An arginine stands out on this face of the Escherichia coli RNA-binding protein YhbY, a lone positive charge in a site lined with glutamates and small or aliphatic side chains. The binder is a helical, 63-residue minibinder. All structures and outcomes here are computed predictions, unverified by measurement.

Target: MNLSTKQKQHLKGLAHPLKPVVLLGSNGLTEGVLAEIEQALEHHELIKVKIATEDRETKTLIVEAIVRETGACNVQVIGKTLVLYRPTKERKISLPR

Starting binder: SSEAAERFARLFRRLMREFREEVEEAIRTTKDPEELEAFIERRMKFYMLLFGVIIRRYRRRAQ

Here is the predicted structure of the unmutated complex.
């Protein structure tokens, strides 16, 4: 999904006070972690995922895999935190035009 | 089950096709051999990550 610069800025603002709801530990990306991310996206549409890896290359691969497998938009990556957005049919979050 | 094995095989073939297509496109468009090698290495690592996730799920169901 494609978001405009204005839409991403809006989502970054909404995401700022959020705490991560999914954490990836030493086992990295697993089917169980993907299931947690799916459930969180369905409930919240906008979430933070903490990716605790020591390797920047591994983090980049994990982020790409999450985006591919969930269809969510990568709103932002700051340090070890990935901000994901995926609208549901309920459209809980309104995006600017 | 044989149905789970068939689903796994279809997903595996799809991912292998996608990897091949990415490599073929990179060969057509990348002139610098070092850039091409680096790109292929990154894509191979990405697909190995995905296969690891898929294989782990399949092994759990086989137990």
């Amino acid at each position: 999904m494609n978001l405009s610069t204005k839409q991403k800025q809006h989502l970054k603002g909404l995401a700022h006070p959020l705490k991560p709801v999914v954490l990836l530990g030493s086992n990295g990306l697993t089917e169980g972690v993907l299931a947690e991310i799916e459930q969180a996206l369905e409930h919240h549409e906008l979430i933070k995922v903490k990716i605790a890896t020591e390797d920047r290359e591994t983090k980049t691969l994990i982020v790409e895999a999450i985006v591919r497998e969930t269809g969510a938009c990568n709103v932002q990556v700051i340090g070890k935190t990935l901000v994901l957005y995926r609208p549901t049919k309920e459209r809980k979050i309104s995006l600017p035009r | 089950s044989s149905e789970a094995a068939e689903r796994f095989a279809r997903l595996f073939r799809r991912l292998m096709r996608e990897f091949r297509e990415e490599v073929e496109e990179a060969i057509r468009t990348t002139k610098d051999p070092e850039e091409l090698e680096a790109f292929i290495e990154r894509r191979m690592k990405f697909y190995m990550l995905l296969f690891g996730v898929i294989i782990r799920r399949y092994r759990r169901r086989a137990q």

The binder's second helix, which includes positions 40 to 61, lies across target Leu29, Leu61, Ile62 and Ala65. From its first helix, Glu18 pairs with that target arginine, Arg68.

## Mutant 1

Ser2Glu+Arg42Thr+Phe46Tyr changes a serine outside the interface, an arginine grazing target Leu61, and a ring resting on target Glu64, Ala65 and Arg68. With these mutations, the modelled association seems to hold. Thr42 hydrogen-bonds to target Glu57, and Tyr46 keeps the Glu64 and Ala65 contacts, suggesting room for a hydroxyl. The starting binder remains the current lead.

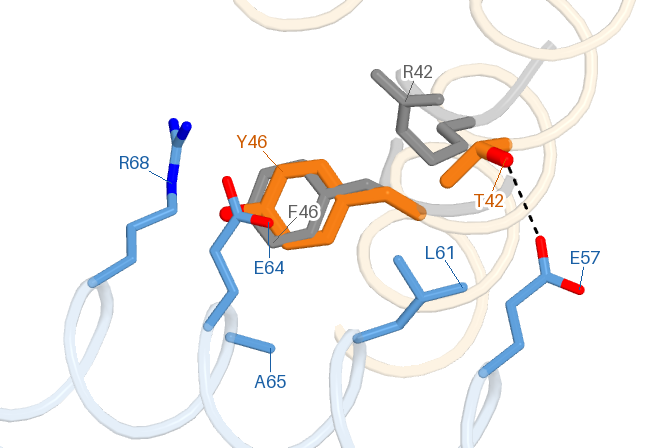
Phe46Tyr and Arg42Thr, old side chains gray and new orange, with target Glu57, Leu61, Glu64, Ala65 and Arg68 in blue. Here and below, any dashes link polar atoms that lie close in one sampled model; the description keeps to bonds found in a majority of the models.

## Mutant 2

Glu41Arg+Phe46Leu+Arg61Ala replaces the same ring and two residues without lasting target contacts. Predicted binding weakens, and no reliable pose emerges. Losing the broad aromatic surface is a plausible cause, though it is not tested alone.

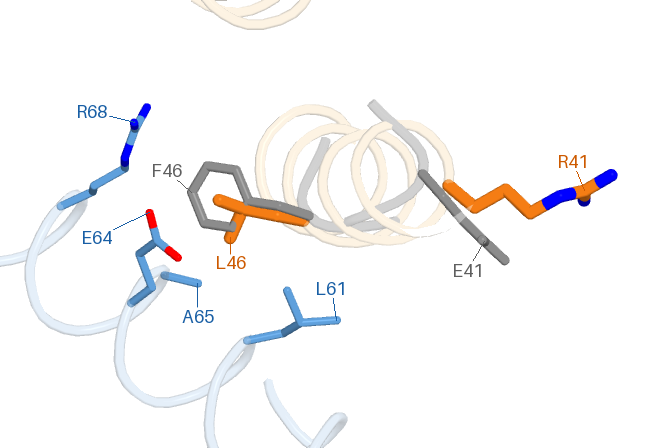
Phe46Leu and Glu41Arg with target Leu61, Glu64, Ala65 and Arg68.

## Mutant 3

Phe46Asn+Val53Lys+Arg57Asn alters the ring, a valine against target Leu29, Thr30 and Glu31, and an arginine paired with Glu31. The combination likely disfavors complex formation. The binder's placement becomes uncertain, perhaps because two hydrophobic contacts turn polar as a salt bridge goes.

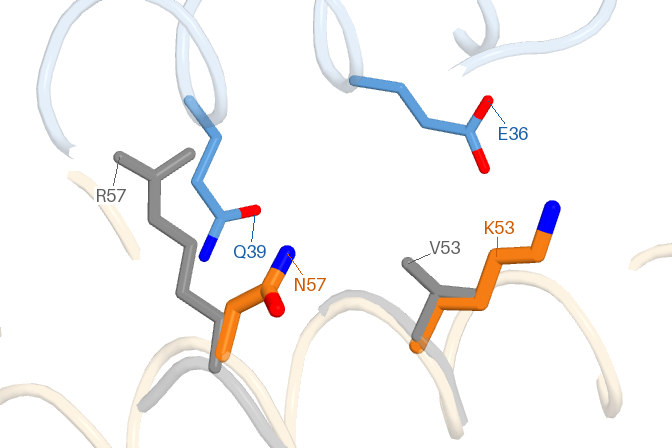
Val53Lys and Arg57Asn with target Glu36 and Gln39, the old binder overlaid on the new pose.

## Mutant 4

Arg56Gln changes one residue that only brushes target Thr30. Relative to the current lead, predicted binding improves greatly, and this mutant takes over. Gln56 merely grazes target Glu31, while binder Val53 gains contact with target Leu34. These small shifts hardly explain the gain; a shorter, neutral side chain may let the helix settle better.

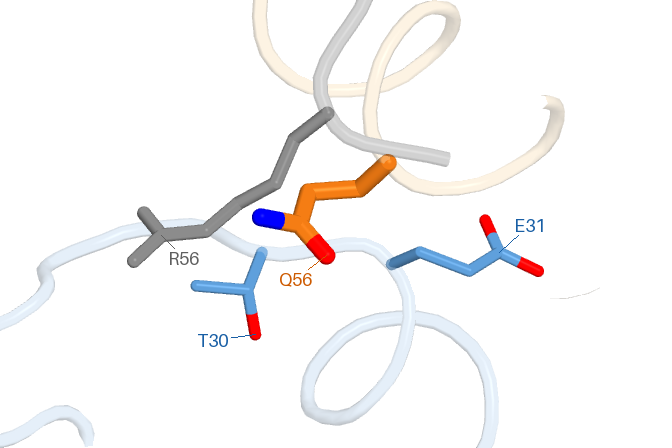
Arg56Gln with target Thr30 and Glu31.

## Mutant 5

In Leu15Tyr+Leu49Thr+Arg57Asn, the original Leu15 skims target Arg68, Leu49 sits on target Leu29, Leu61 and Ile62, and Arg57 bridges target Glu31 and Glu69. The variant is predicted to bind far worse and has no dependable pose. Poorer hydrophobic cover and lost charge pairing could both contribute.

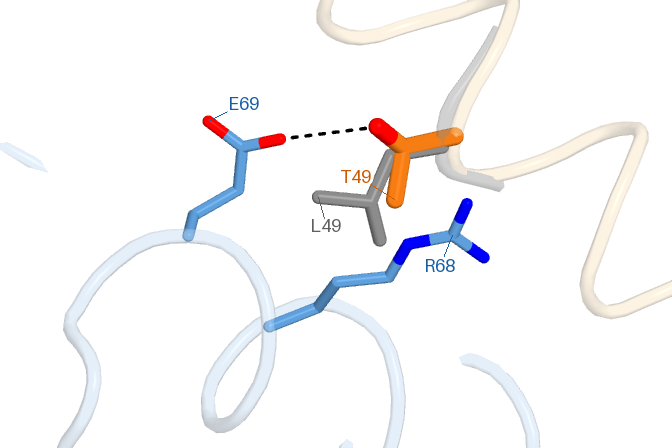
Leu49Thr with target Arg68 and Glu69, the old binder overlaid on the new pose.

## Mutant 6

Lys45Asn+Leu50Trp+Arg57Lys replaces a lysine paired with target Glu57, a leucine against target Ala65, Arg68 and Glu69, and the bridging arginine. The modelled association seems to deteriorate sharply, leaving the pose unresolved. Tryptophan may be too bulky over Ala65, asparagine lacks the charge, and lysine may not span two glutamates as arginine does.

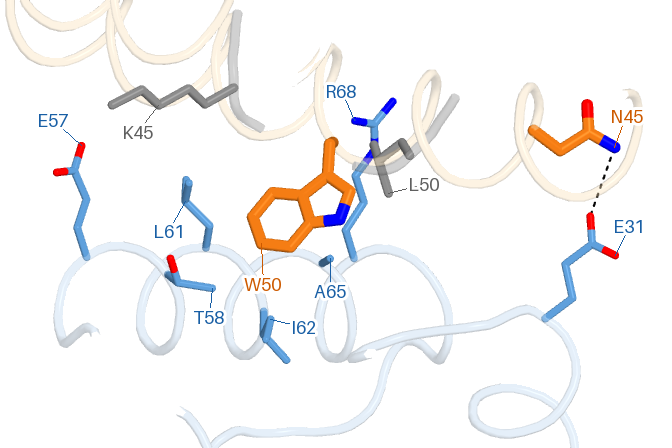
Leu50Trp and Lys45Asn with target residues including Glu57, Leu61, Ala65 and Arg68.

## Mutant 7

Phe46Tyr+Val53Leu+Ile54Arg changes the ring over target Ala65, the valine on target Leu29 and Leu34, and an isoleucine with no steady partner. Predicted binding improves, making this the current lead. Tyr46 rests on target Glu64 and Ala65, Leu53 reaches Leu29, Thr30 and Glu69, and Arg54 pairs with Glu69 despite the nearby positive charge of target Arg68. Fuller packing or the added salt bridge may help, but neither is isolated.

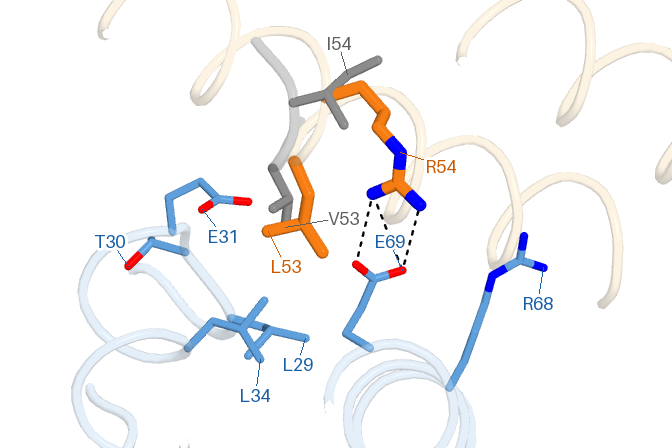
Val53Leu and Ile54Arg with target Leu29, Thr30, Glu31, Leu34, Arg68 and Glu69.

## Mutant 8

Arg42Thr+Arg59Leu+Arg60Lys+Arg61Ala removes four arginines: Arg42 leans on target Glu57, Arg60 pairs with target Glu31, and the others are free. This likely leaves complex formation unaffected, and the set is not kept. Thr42 hydrogen-bonds to Glu57 while Lys60 loses contact, so the salt bridge at 60 looks dispensable.

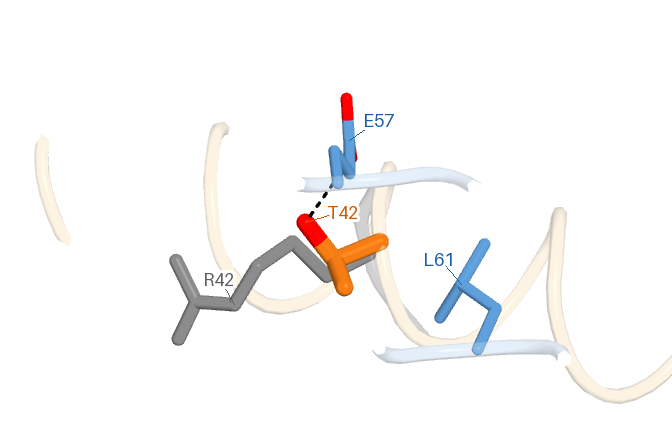
Arg42Thr with target Glu57 and Leu61.

## Mutant 9

Glu21Arg+Leu49Met+Arg54Val changes a noncontacting glutamate, the leucine on target Leu29, Ile62 and Ala65, and the arginine paired with target Glu69. Relative to the current lead, which stays, computed binding is essentially unchanged. Met49 covers target Leu29, Leu61 and Ile62, apparently an adequate hydrophobic substitute. Val54 makes no contact, and binder Lys45 trades target Glu57 for Asp55 and Thr58.

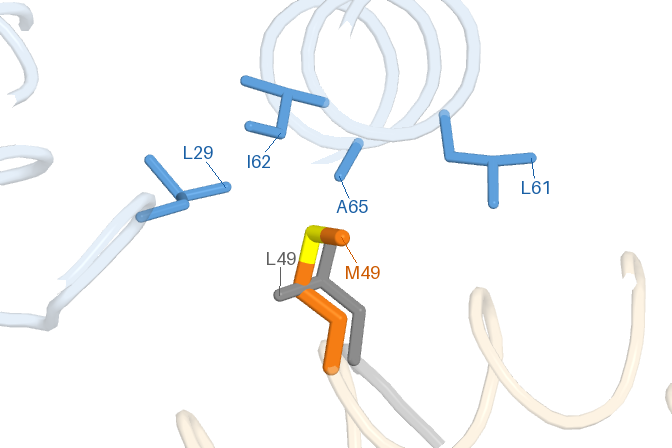
Leu49Met with target Leu29, Leu61, Ile62 and Ala65.

## Mutant 10

Ile40Val trims a side chain away from the interface. The variant is expected to bind about as well and is not adopted. Valine also stays clear of the target, which probably explains the indifference.

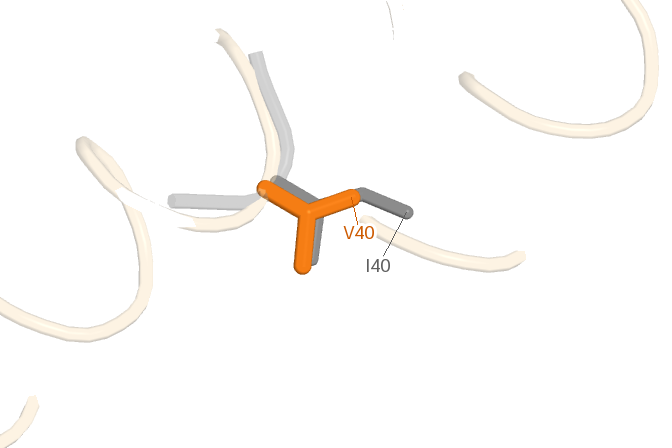
Ile40Val, with no target residue near enough to draw.

## Mutant 11

Met44Arg+Arg54Val+Arg61Ala changes two noncontacting residues and the arginine beside target Arg68 and Glu69. The modelled association seems to hold, and the current lead stands. Val54 gives up both the attraction to Glu69 and the repulsion from Arg68, which may roughly cancel.

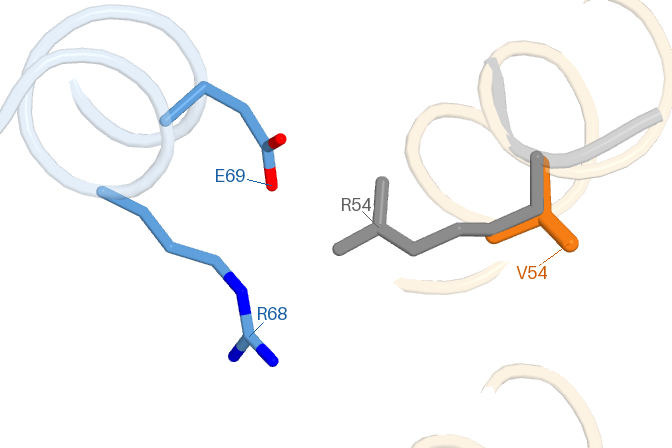
Arg54Val with target Arg68 and Glu69.

## Mutant 12

Ala5Leu+Asp32Ser+Leu49Ile alters noncontacting positions in the first helix and loop, plus the leucine on target Leu29, Ile62 and Ala65. Predicted binding improves slightly, and all three carry forward. Ile49 lies against target Leu29 and Leu61. Its branched shape may fit a little better, although the remote mutations could contribute.

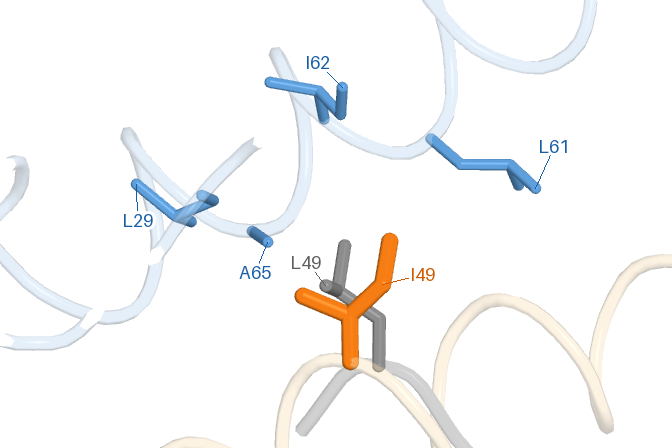
Leu49Ile with target Leu29, Leu61, Ile62 and Ala65.

## Mutant 13

Leu11Gly+Val23Ala+Ile40Val+Arg42Thr shrinks three residues outside the interface and the arginine lying on target Glu57. The set likely favors complex formation slightly and becomes the current lead. Thr42 again hydrogen-bonds to Glu57, but that bond accompanies no gain in earlier mutants, so the cause is unclear.

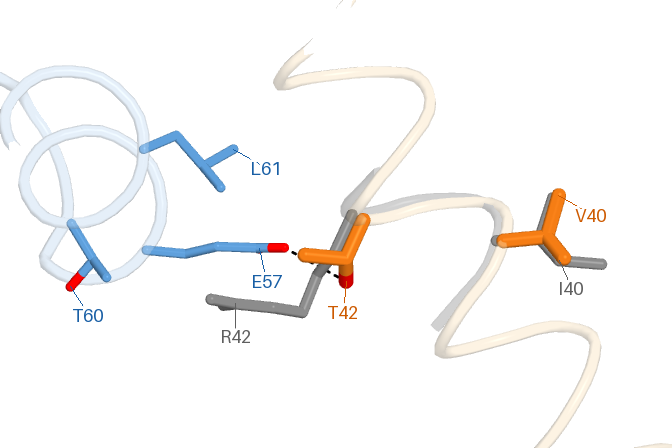
Arg42Thr and Ile40Val with target Glu57, Thr60 and Leu61.

## Mutant 14

Phe51Ala+Arg54Val+Arg60Lys replaces a noncontacting ring and the arginines meeting target Glu69 and Glu31, respectively. Predicted binding persists at about the level of the current lead, which is retained. Val54 loses the salt bridge and Lys60 only skims Glu31, again suggesting that both arginines are optional.

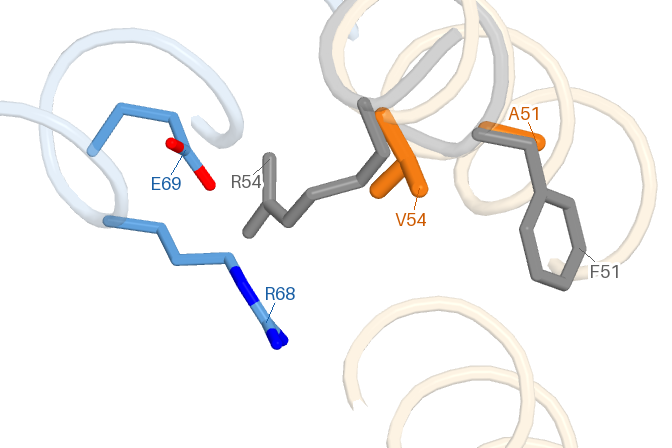
Arg54Val and Phe51Ala with target Arg68 and Glu69.

## Mutant 15

Leu15Asp+Lys45Tyr+Gln56Asn changes the leucine grazing target Arg68, the lysine on target Glu57 and Leu61, and a glutamine that now touches target Thr30 and hydrogen-bonds to the Glu31 backbone. The variant is predicted to bind far worse. Asp15 pairs with Arg68 and Tyr45 meets target Thr58 and Leu61, but the Glu57 salt bridge goes, Asn56 loses contact, and binder Ile49 leaves target Leu29 and Leu61. Asparagine may be too short, and the new salt bridge apparently cannot offset the losses.

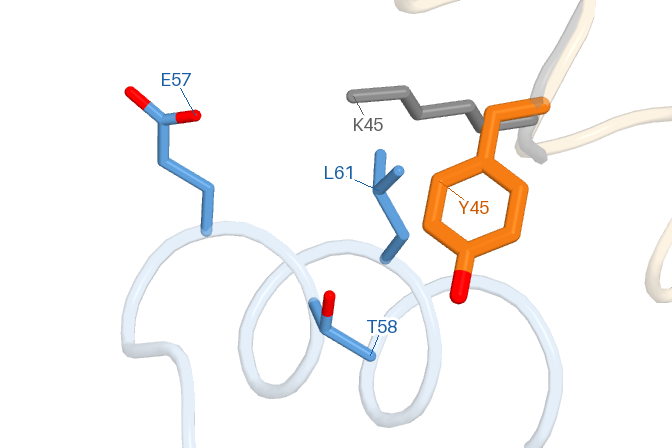
Lys45Tyr with target Glu57, Thr58 and Leu61.

## Mutant 16

Gln56Glu puts a negative charge on the residue touching target Thr30 and Glu31. The modelled association seems to hold, and the current lead keeps glutamine. Glu56 also hydrogen-bonds to the Glu31 backbone, suggesting that reach matters more here than neutrality.

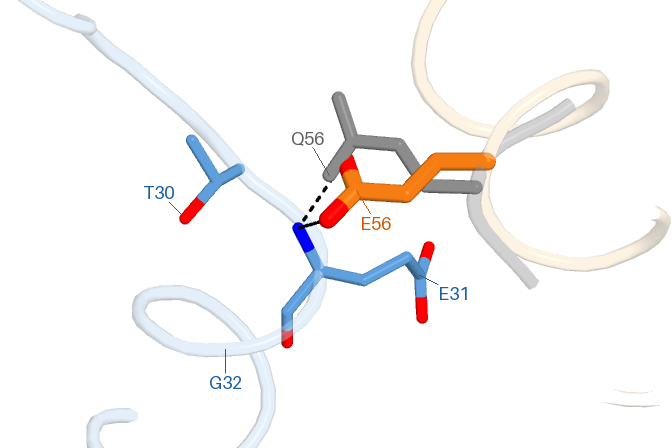
Gln56Glu with target Thr30, Glu31 and Gly32.

## Mutant 17

Leu15Gln+Glu18Trp+Lys45Tyr+Arg57Tyr replaces the leucine near target Arg68 and the residues forming salt bridges to target Arg68, Glu57, Glu31 and Glu69. Computed binding weakens greatly, with no trustworthy pose. Neutral aromatic rings probably cannot replace charge pairs spread across the site.

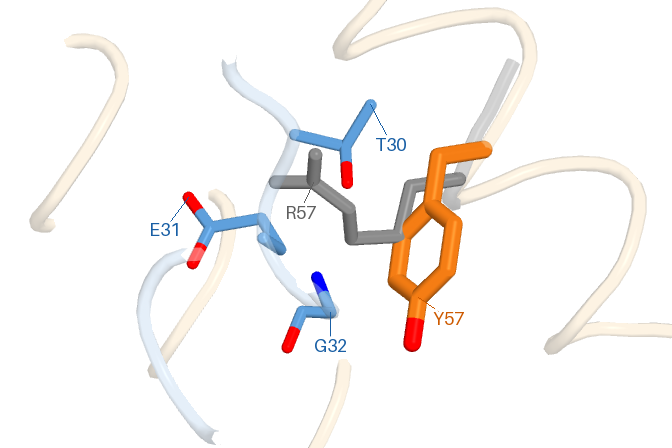
Arg57Tyr with target Thr30, Glu31 and Gly32, the old binder overlaid on the new pose.

## Mutant 18

Tyr47Asp+Arg57Tyr+Arg60Tyr changes a tyrosine brushing target Arg68, the arginine bridging target Glu31 and Glu69, and another resting on Glu31. This likely disfavors complex formation strongly, and the binder cannot be placed reliably. Losing positive charge opposite the glutamates is a plausible cause, though Asp47 may also disturb the binder's fold.

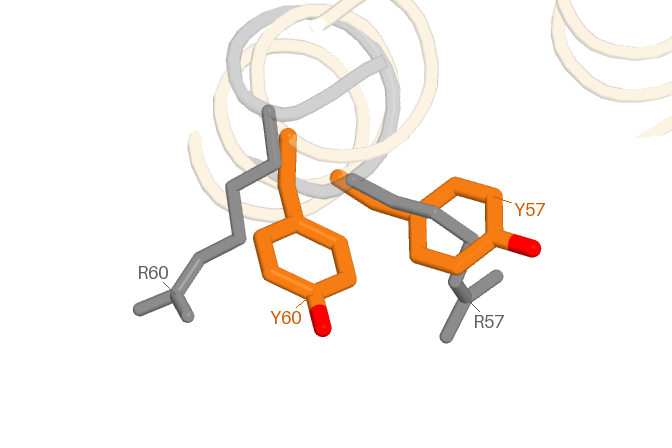
Arg57Tyr and Arg60Tyr, the old binder overlaid on the new pose, with no target residue near enough to draw.

## The resulting design

Mutant 13 is the best overall, with a confidently modelled interface and far better predicted binding than the starting binder. It carries Ala5Leu+Leu11Gly+Val23Ala+Asp32Ser+Ile40Val+Arg42Thr+Phe46Tyr+Leu49Ile+Val53Leu+Ile54Arg+Arg56Gln.

Final binder: SSEALERFARGFRRLMREFREEAEEAIRTTKSPEELEAFVETRMKYYMILFGLRIQRYRRRAQ

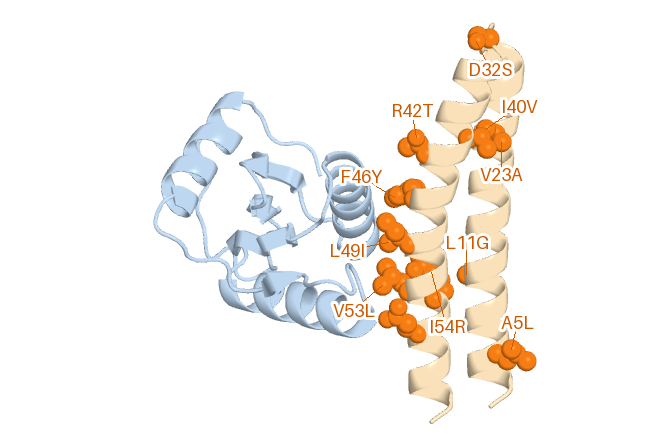
The final complex, target pale blue and binder pale orange, with side chains that differ from the start as orange spheres.

The predictions favor a hydrophobic stripe along the binder's second helix: phenylalanine or tyrosine at 46, leucine, isoleucine or methionine at 49, leucine at 50, and leucine or valine at 53. Together these cover target Leu29, Leu61, Ile62 and Ala65. At binder position 56 they favor glutamine or glutamate, able to reach the target's Glu31 backbone; replacing arginine there is the only large gain traced to a single mutation.

Around the stripe they favor complementary charges, with binder Glu18 facing target Arg68, Arg43 facing Glu64, Lys45 facing Glu57, and Arg57 facing Glu31 and Glu69. Binder positions 42, 54 and 60 are more forgiving. Every mutant replacing binder Leu15, Lys45 or Arg57 fares worse, though always alongside other mutations. With the same caveat, the predictions argue against losing the ring at 46, placing polar residues at 49 or 53, or putting tryptophan at 50.